Scientist: The target is the mobilization protein from Photobacterium, or possibly one domain of it. Its sequence is: MTSTTRIDLRVKSTEKEKMESLALKSGCSSLSSYIRHCALNKPVKTQLDSDLVLELLKMNADLSRLGNLLRLTLKTHQGGYTKEQLKHIEDSLKQTTQLIKLKVEQL
The binder is a 70-residue minibinder. Its starting sequence is: MDKAIEILIEYRDSIVKVFIMIIKGDLKEARKAVKEAIEFFEKNKDRDFSEEQYEEFTKLYKSLKKIYNR

The two are predicted to dock like this:
């Protein structure tokens, strides 16, 4: 079943001219055909591209490992830190990396 | 040693700032935060870190450089 329907787009006049030029350069038969092709075959990217998101997730994993090393260092160095201070630092590190992971995965 | 730990915590906080600015969508401030974290690493790379601390510090530095050069 192939019914058709209409989509209306409001664009700036400069945007319309750029879109018409791109459609012509691509060899599309019409601006509508160009727009449909781009929309169906190219996903809309978020503000961050996928490569940046992957690098941020890698950095968060490295930050979590750094947090683990800091916890181990603080446990073996008994000077200057109470048991309560060490727990506060540990909880802060864990909460921060978990929050970052959730936010980055939503991008 | 306690000084090295403090520096690593400050570096971690610098990197958290990078995440916050990127998540907020403030890319100009995010780029500035990345540059500041890179400069913090370069000022402190010759300090008395353990091998494991230095390895993680360097991994984060390399990732910051990749992001900054985008």
């Amino acid at each position: 079943m192939t019914s058709t329907t209409r989509i209306d787009l409001r664009v700036k006049s400069t945007e319309k001219e750029k879109m018409e030029s791109l459609a012509l350069k691509s060899g599309c038969s019409s601006l509508s055909s160009y727009i449909r092709h781009c929309a169906l075959n190219k996903p809309v990217k978020t503000q961050l591209d996928s490569d940046l998101v992957l690098e941020l997730l890698k950095m968060n994993a490295d930050l979590s490992r750094l947090g683990n090393l800091l916890r181990l260092t603080l446990k073996t160095h008994q000077g200057g830190y109470t048991k309560e201070q060490l727990k506060h630092i540990e909880d802060s590190l864990k909460q921060t990396t978990q929050l970052i992971k959730l936010k980055v995965e939503q991008l | 040693m306690d000084k090295a730990i403090e520096i690593l915590i400050e570096y971690r906080d610098s990197i958290v700032k990078v995440f916050i600015m990127i998540i907020k969508g403030d890319l100009k401030e995010a780029r500035k935060a990345v540059k500041e974290a890179i400069e913090f690493f370069e000022k402190n790379k010759d300090r008395d870190f353990s091998e494991e601390q230095y390895e993680e510090f360097t991994k984060l530095y390399k990732s910051l450089k990749k992001i900054y050069n985008r």
Structures and outcomes here are all computed; nothing has been measured in a lab. The first step is Ile22Val/Glu56Thr, with Ile22 on the binder's helix 1 and Glu56 on its helix 3. How does the pair do?

Colleague: Predicted binding is stronger, so both mutations carry forward. Glu56 forms a salt bridge with the target's Arg65 but also sits near the target's Asp62, a like charge. Thr56 keeps a hydrogen bond to Arg65 without that repulsion, which may help. Val22 touches target Leu48 and Leu56 only lightly, where Ile22 packed against them. The two changes came together, so neither can be credited alone.

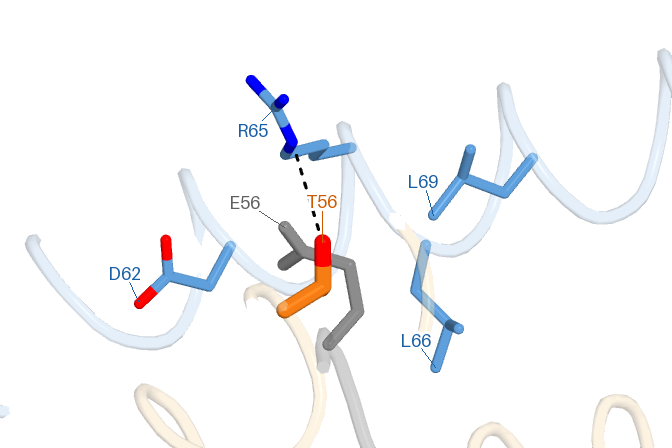
Close-up of Glu56Thr, with the old side chain gray, the new one orange, and target residues Asp62, Arg65, Leu66 and Leu69 blue. These views use one predicted model apiece and draw its polar contacts as dashes; some don't hold up in repeat predictions, and the text doesn't count them.

Scientist: Next is Phe19Ala/Leu60Ile. What happens when helix 1 loses that aromatic ring and helix 3 swaps one aliphatic for another?

Colleague: The step is predicted to be severely damaging, and the parent stays as it was. Phe19 fills a greasy patch of the target made by Leu56, Met59, Leu63, Ile100 and Val104, beside Asn60. Leu60 rests on Met59 and Asp62. The mutant has no reliably modelled position on the target, so there are no new contacts to read. Alanine is probably too small to fill the patch, though Leu60Ile may share the blame.

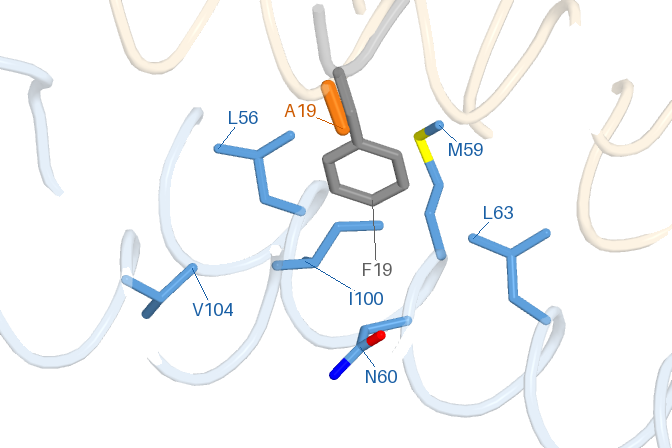
Close-up of Phe19Ala near target residues Leu56, Met59, Asn60, Leu63, Ile100 and Val104.

Scientist: Then Val16Leu/Ser63Arg. One is a slightly larger aliphatic on helix 1, the other a long, charged residue on helix 3.

Colleague: It is computed to be highly unfavorable, and the parent is unchanged. Val16 lies against the target's Thr96. Ser63 hydrogen-bonds to the target's Glu55 and also touches Met59. Again the model cannot place the mutant with confidence. The contacts don't say which mutation does the harm, or why.

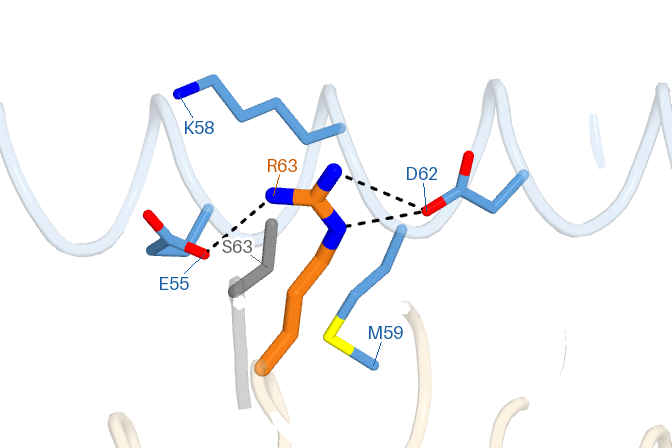
Close-up of Ser63Arg near target residues Glu55, Lys58, Met59 and Asp62.

Scientist: What about Met1Leu/Leu60Asp, at the binder's first residue and on helix 3?

Colleague: Expected affinity is greatly reduced, so neither mutation is kept. Met1 only grazes the target's His77 and Tyr81. Leu60 packs on Met59 and Asp62, and Asp60 would put a negative charge near Asp62 while giving up a greasy side chain. That is a likely reason, but the mutant has no dependable pose to confirm it, and the mutations were not separated.

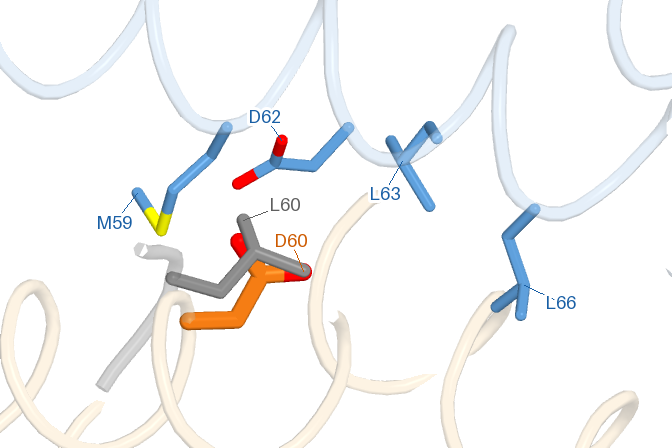
Close-up of Leu60Asp near target residues Met59, Asp62, Leu63 and Leu66.

Scientist: Now Arg12Phe/Lys59Arg. Helix 1 trades a charge for an aromatic ring, and helix 3 trades one positive residue for another.

Colleague: Predicted binding is much stronger, and this becomes the new parent. Arg12 lay on the target's Leu63 and Leu93. Phe12 reaches those two plus Leu66, Gly67, Leu70, Ile89 and Ser92, so a large nonpolar ring seems to suit this mostly greasy surface. Arg59 still packs on Asp62 and now forms a salt bridge with it, despite the like charge of nearby Arg65. The pair shares the credit.

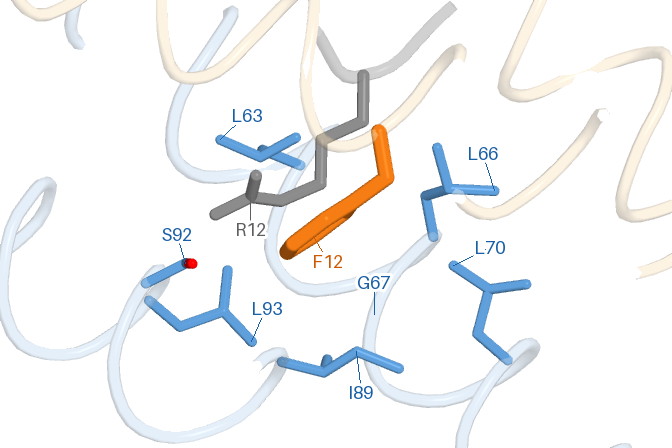
Close-up of Arg12Phe near target residues Leu63, Leu66, Gly67, Leu70, Ile89, Ser92 and Leu93.

Scientist: Does Ile15Met, alone on helix 1, change anything?

Colleague: It is predicted to be neutral, and the parent stays. Both Ile15 and Met15 pack on the target's Leu63. Both side chains are nonpolar, which probably explains why the swap matters so little.

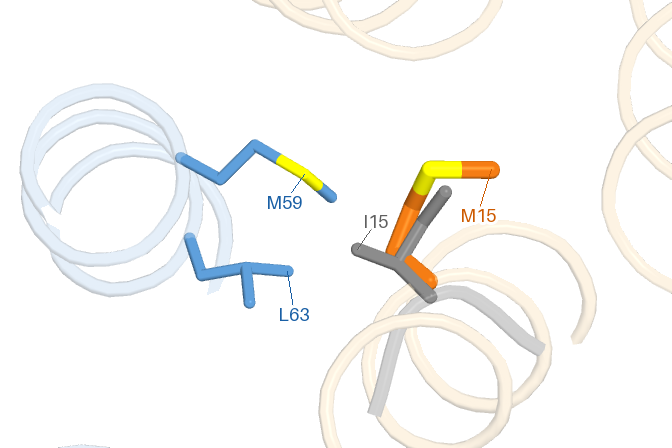
Close-up of Ile15Met near target residues Met59 and Leu63.

Scientist: And Leu27Gln/Glu52Tyr, on helices 2 and 3?

Colleague: The pair is predicted to be tolerated, with no real gain, so it is not carried forward. Residue 27 has no lasting contact with the target in either form. At position 52, glutamate and tyrosine both lie on the target's Leu69, so this spot appears undemanding.

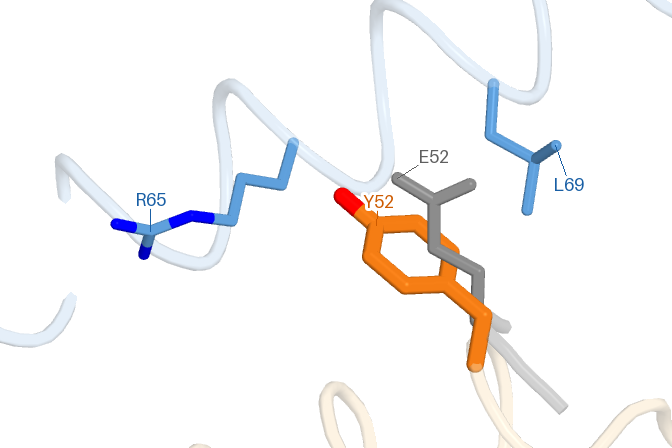
Close-up of Glu52Tyr near target residues Arg65 and Leu69.

Scientist: The next step is Arg59Glu/Ile67Thr, which reverses a charge and shortens a greasy side chain, both on helix 3.

Colleague: It is predicted to be strongly deleterious, and the parent holds. Arg59 has its salt bridge with the target's Asp62. Glu59 sits near that same residue as a like charge, though it gains a salt bridge with Lys58. Ile67 packs on the target's Leu52 and Met59, whereas Thr67 only brushes Glu55 and Met59. Repulsion and lost greasy contact may both contribute; this step cannot divide the blame.

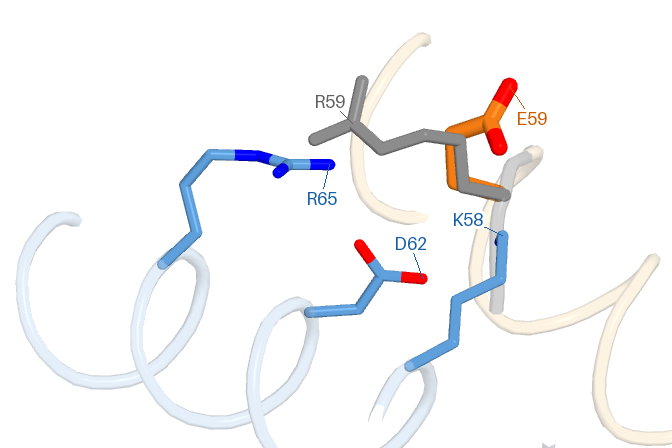
Close-up of Arg59Glu near target residues Lys58, Asp62 and Arg65.

Scientist: Phe12Glu/Arg59Met revisits two positions. How does that pair fare?

Colleague: Predicted binding is far weaker, so the parent keeps Phe12 and Arg59. Glu12 holds on to the target's Leu63 and Leu93 but loses Leu66, Gly67, Leu70, Ile89 and Ser92. A charged side chain is a poor match for that greasy surface. Met59 also gives up the salt bridge with Asp62, so the loss may not belong to position 12 alone.

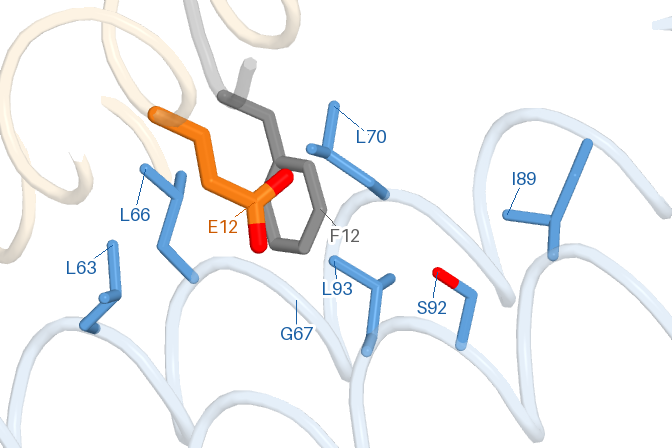
Close-up of Phe12Glu near target residues Leu63, Leu66, Gly67, Leu70, Ile89, Ser92 and Leu93.

Scientist: Consider Leu8Ile/Ile67Thr, one mutation on helix 1 and one on helix 3.

Colleague: This is computed to be very unfavorable, and the parent remains. Ile8 still packs on the target's Leu70 and adds Leu66. Thr67 is left with only light touches on Leu52, Glu55 and Met59. The smaller, more polar threonine is the likelier problem, but Leu8Ile would have to be tried alone to be sure.

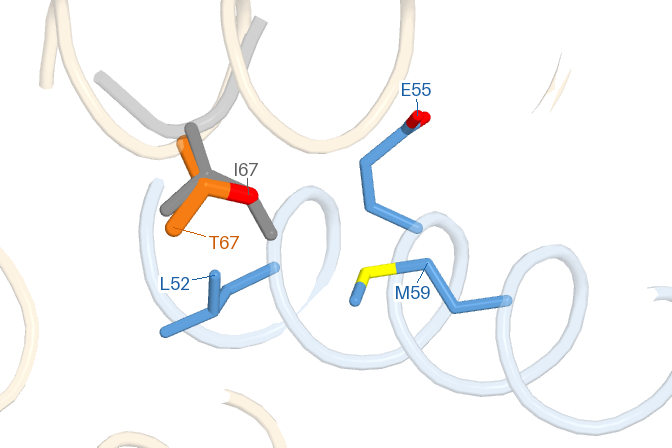
Close-up of Ile67Thr near target residues Leu52, Glu55 and Met59.

Scientist: What does Ile9Met do on helix 1?

Colleague: Essentially nothing: it is predicted to be tolerated, and the parent is unchanged. Ile9 lightly touches the target's Leu70, Leu74 and Gln85, while Met9 packs on Ile89. One nonpolar side chain replaces another at a modest contact.

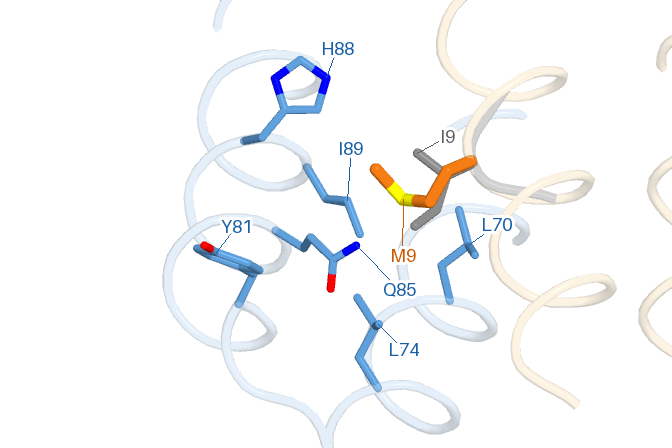
Close-up of Ile9Met near target residues Leu70, Leu74, Tyr81, Gln85, His88 and Ile89.

Scientist: And Leu8Ile by itself?

Colleague: Alone, it is predicted to be neutral, so it isn't carried forward. Ile8 packs on the target's Leu66 and Leu70, where Leu8 held only Leu70. This also sharpens the earlier result: with Leu8Ile harmless alone, the heavy predicted loss in that pair points to Ile67Thr.

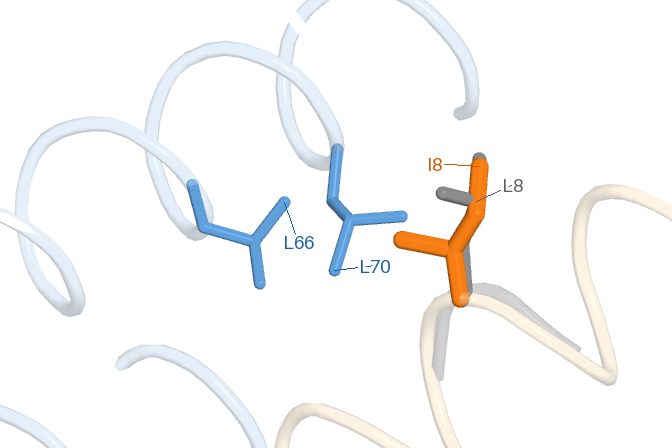
Close-up of Leu8Ile near target residues Leu66 and Leu70.

Scientist: Phe57Met is another single mutation, on helix 3. Does losing the ring matter here?

Colleague: The change is predicted to be advantageous, and Met57 joins the parent. The gain belongs to this mutation, but its own contacts don't explain it: Phe57 packs on the target's Leu66, while Met57 barely reaches it. Elsewhere, Phe19 gains Met59 and Leu63 but loses Ile100, which doesn't settle the matter.

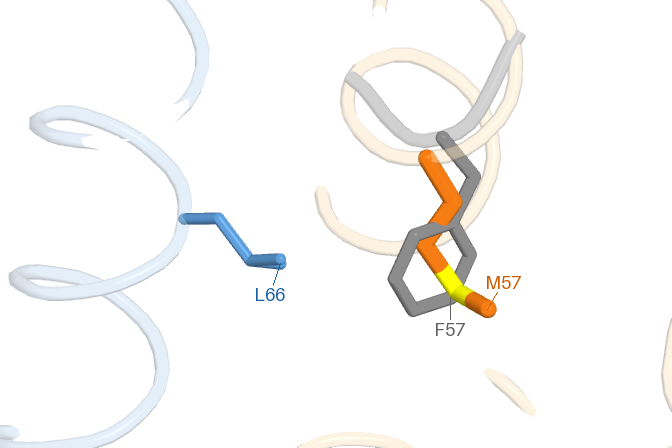
Close-up of Phe57Met near target residue Leu66.

Scientist: Next, Leu60Tyr/Ile67Val, both on helix 3.

Colleague: Affinity is expected to fall sharply, and the parent stays. Leu60 packs on the target's Met59, Asp62, Leu63 and Leu66; Ile67 packs on Leu52, Glu55 and Met59. The mutant's placement is too uncertain to show what replaces those contacts. The bulkier, more polar tyrosine may fit poorly, but valine's part is unresolved.

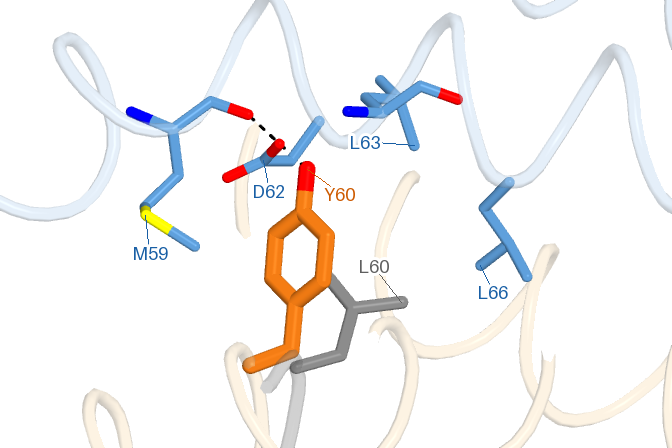
Close-up of Leu60Tyr near target residues Met59, Asp62, Leu63 and Leu66.

Scientist: How about Asp2Asn/Val16Glu, near the start of the binder and on helix 1?

Colleague: Predicted binding is weaker, though not drastically, and the parent is kept. Val16 packs on the target's Ser92 and Thr96. Glu16 gains a hydrogen bond to Ser92 but no longer packs on Thr96. Asn2 loses only a faint touch on His77. Burdening a nonpolar contact with a charge is a plausible cause, not an isolated one.

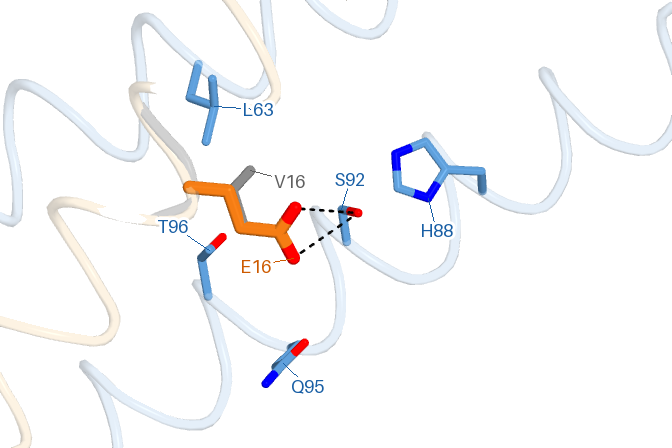
Close-up of Val16Glu near target residues Leu63, His88, Ser92, Gln95 and Thr96.

Scientist: Then Phe12Gln/Ile20Leu, both on helix 1. Can an uncharged polar residue stand in for the ring?

Colleague: Apparently not: the pair is predicted to be highly damaging, and the parent is unchanged. Gln12 keeps only the target's Leu63 out of everything Phe12 covered. Leu20 moves from the target's Gln95 to Leu99. Losing the nonpolar ring is the likelier cause, although Ile20Leu was not tested separately.

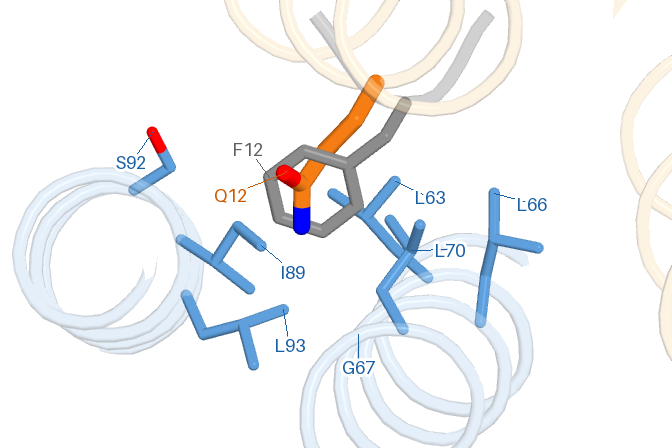
Close-up of Phe12Gln near target residues Leu63, Leu66, Gly67, Leu70, Ile89, Ser92 and Leu93.

Scientist: Phe19Leu/Ser63Phe removes a ring from helix 1 and adds one on helix 3. What is the result?

Colleague: The pair is predicted to be neutral, and the parent stays. Leu19 keeps the target's Leu56, Met59, Asn60 and Thr96, losing only Leu63. Phe63 gives up the hydrogen bond to Glu55 and packs on Lys58 and Met59. Leucine is still large and nonpolar, which may be enough at position 19.

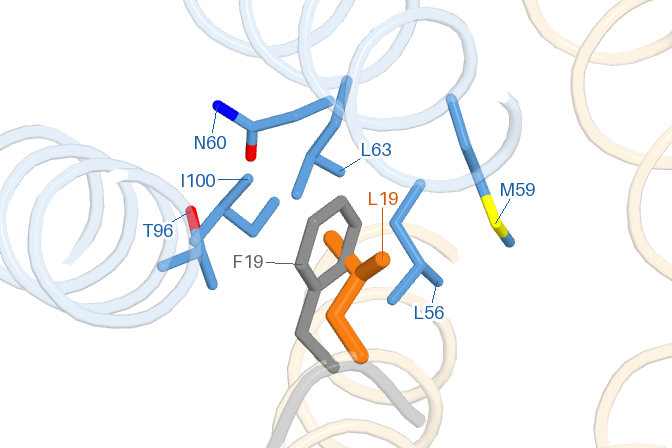
Close-up of Phe19Leu near target residues Leu56, Met59, Asn60, Leu63, Thr96 and Ile100.

Scientist: And Val16Ile/Glu52Arg, on helices 1 and 3?

Colleague: Predicted affinity is about the same, so neither is adopted. Ile16 keeps the target's Ser92 and Thr96 and adds Leu63. Arg52 stays on Leu69, just as Glu52 did. The extra contact brings no predicted benefit.

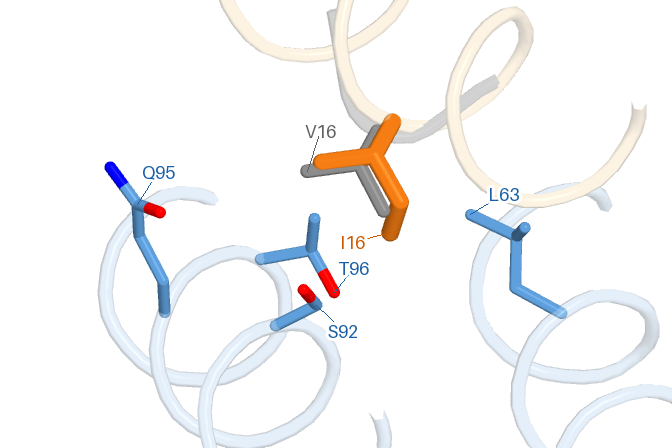
Close-up of Val16Ile near target residues Leu63, Ser92, Gln95 and Thr96.

Scientist: Which design ends up best?

Colleague: The parent that came out of the Phe57Met step. It carries Arg12Phe, Ile22Val, Glu56Thr, Phe57Met and Lys59Arg, and its predicted binding is far stronger than the starting design's. Its sequence is: MDKAIEILIEYFDSIVKVFIMVIKGDLKEARKAVKEAIEFFEKNKDRDFSEEQYETMTRLYKSLKKIYNR

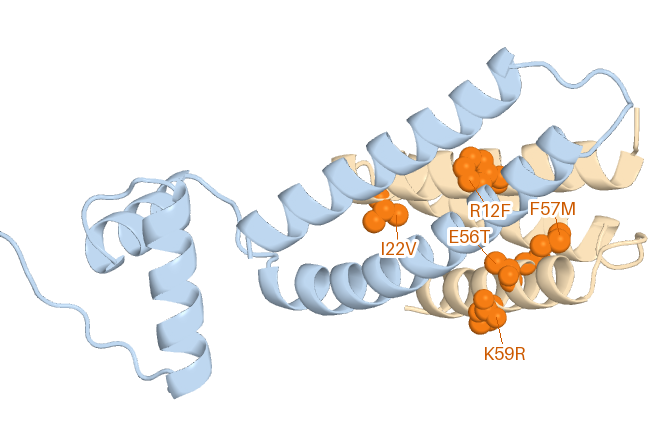
The whole final complex, with the target pale blue, the binder pale orange, and side chains that differ from the start shown as orange spheres.

Scientist: So what does this target want from a binder?

Colleague: The predictions favor a nonpolar face on helix 1, centered on Phe12 against the target's Leu63, Leu66, Leu70, Ile89 and Leu93. Glutamate and glutamine there both came with large predicted losses, each alongside another mutation. Position 19 wants a large nonpolar side chain: leucine passes, while alanine came with a severe loss. Positions 8, 9 and 15 accept other nonpolar residues, and position 16 takes valine or isoleucine but probably not glutamate.

On helix 3, Ile67 should stay greasy against the target's Leu52 and Met59; threonine is the clearest thing to avoid. Leu60 looks worth keeping, since isoleucine, aspartate and tyrosine all appeared in failing pairs, though never alone. Arginine at 59 suits the target's Asp62, and glutamate there looks risky. Threonine at 56 and methionine at 57 are favored, the latter for reasons the contacts don't reveal. Position 52 is permissive, so effort is better spent elsewhere.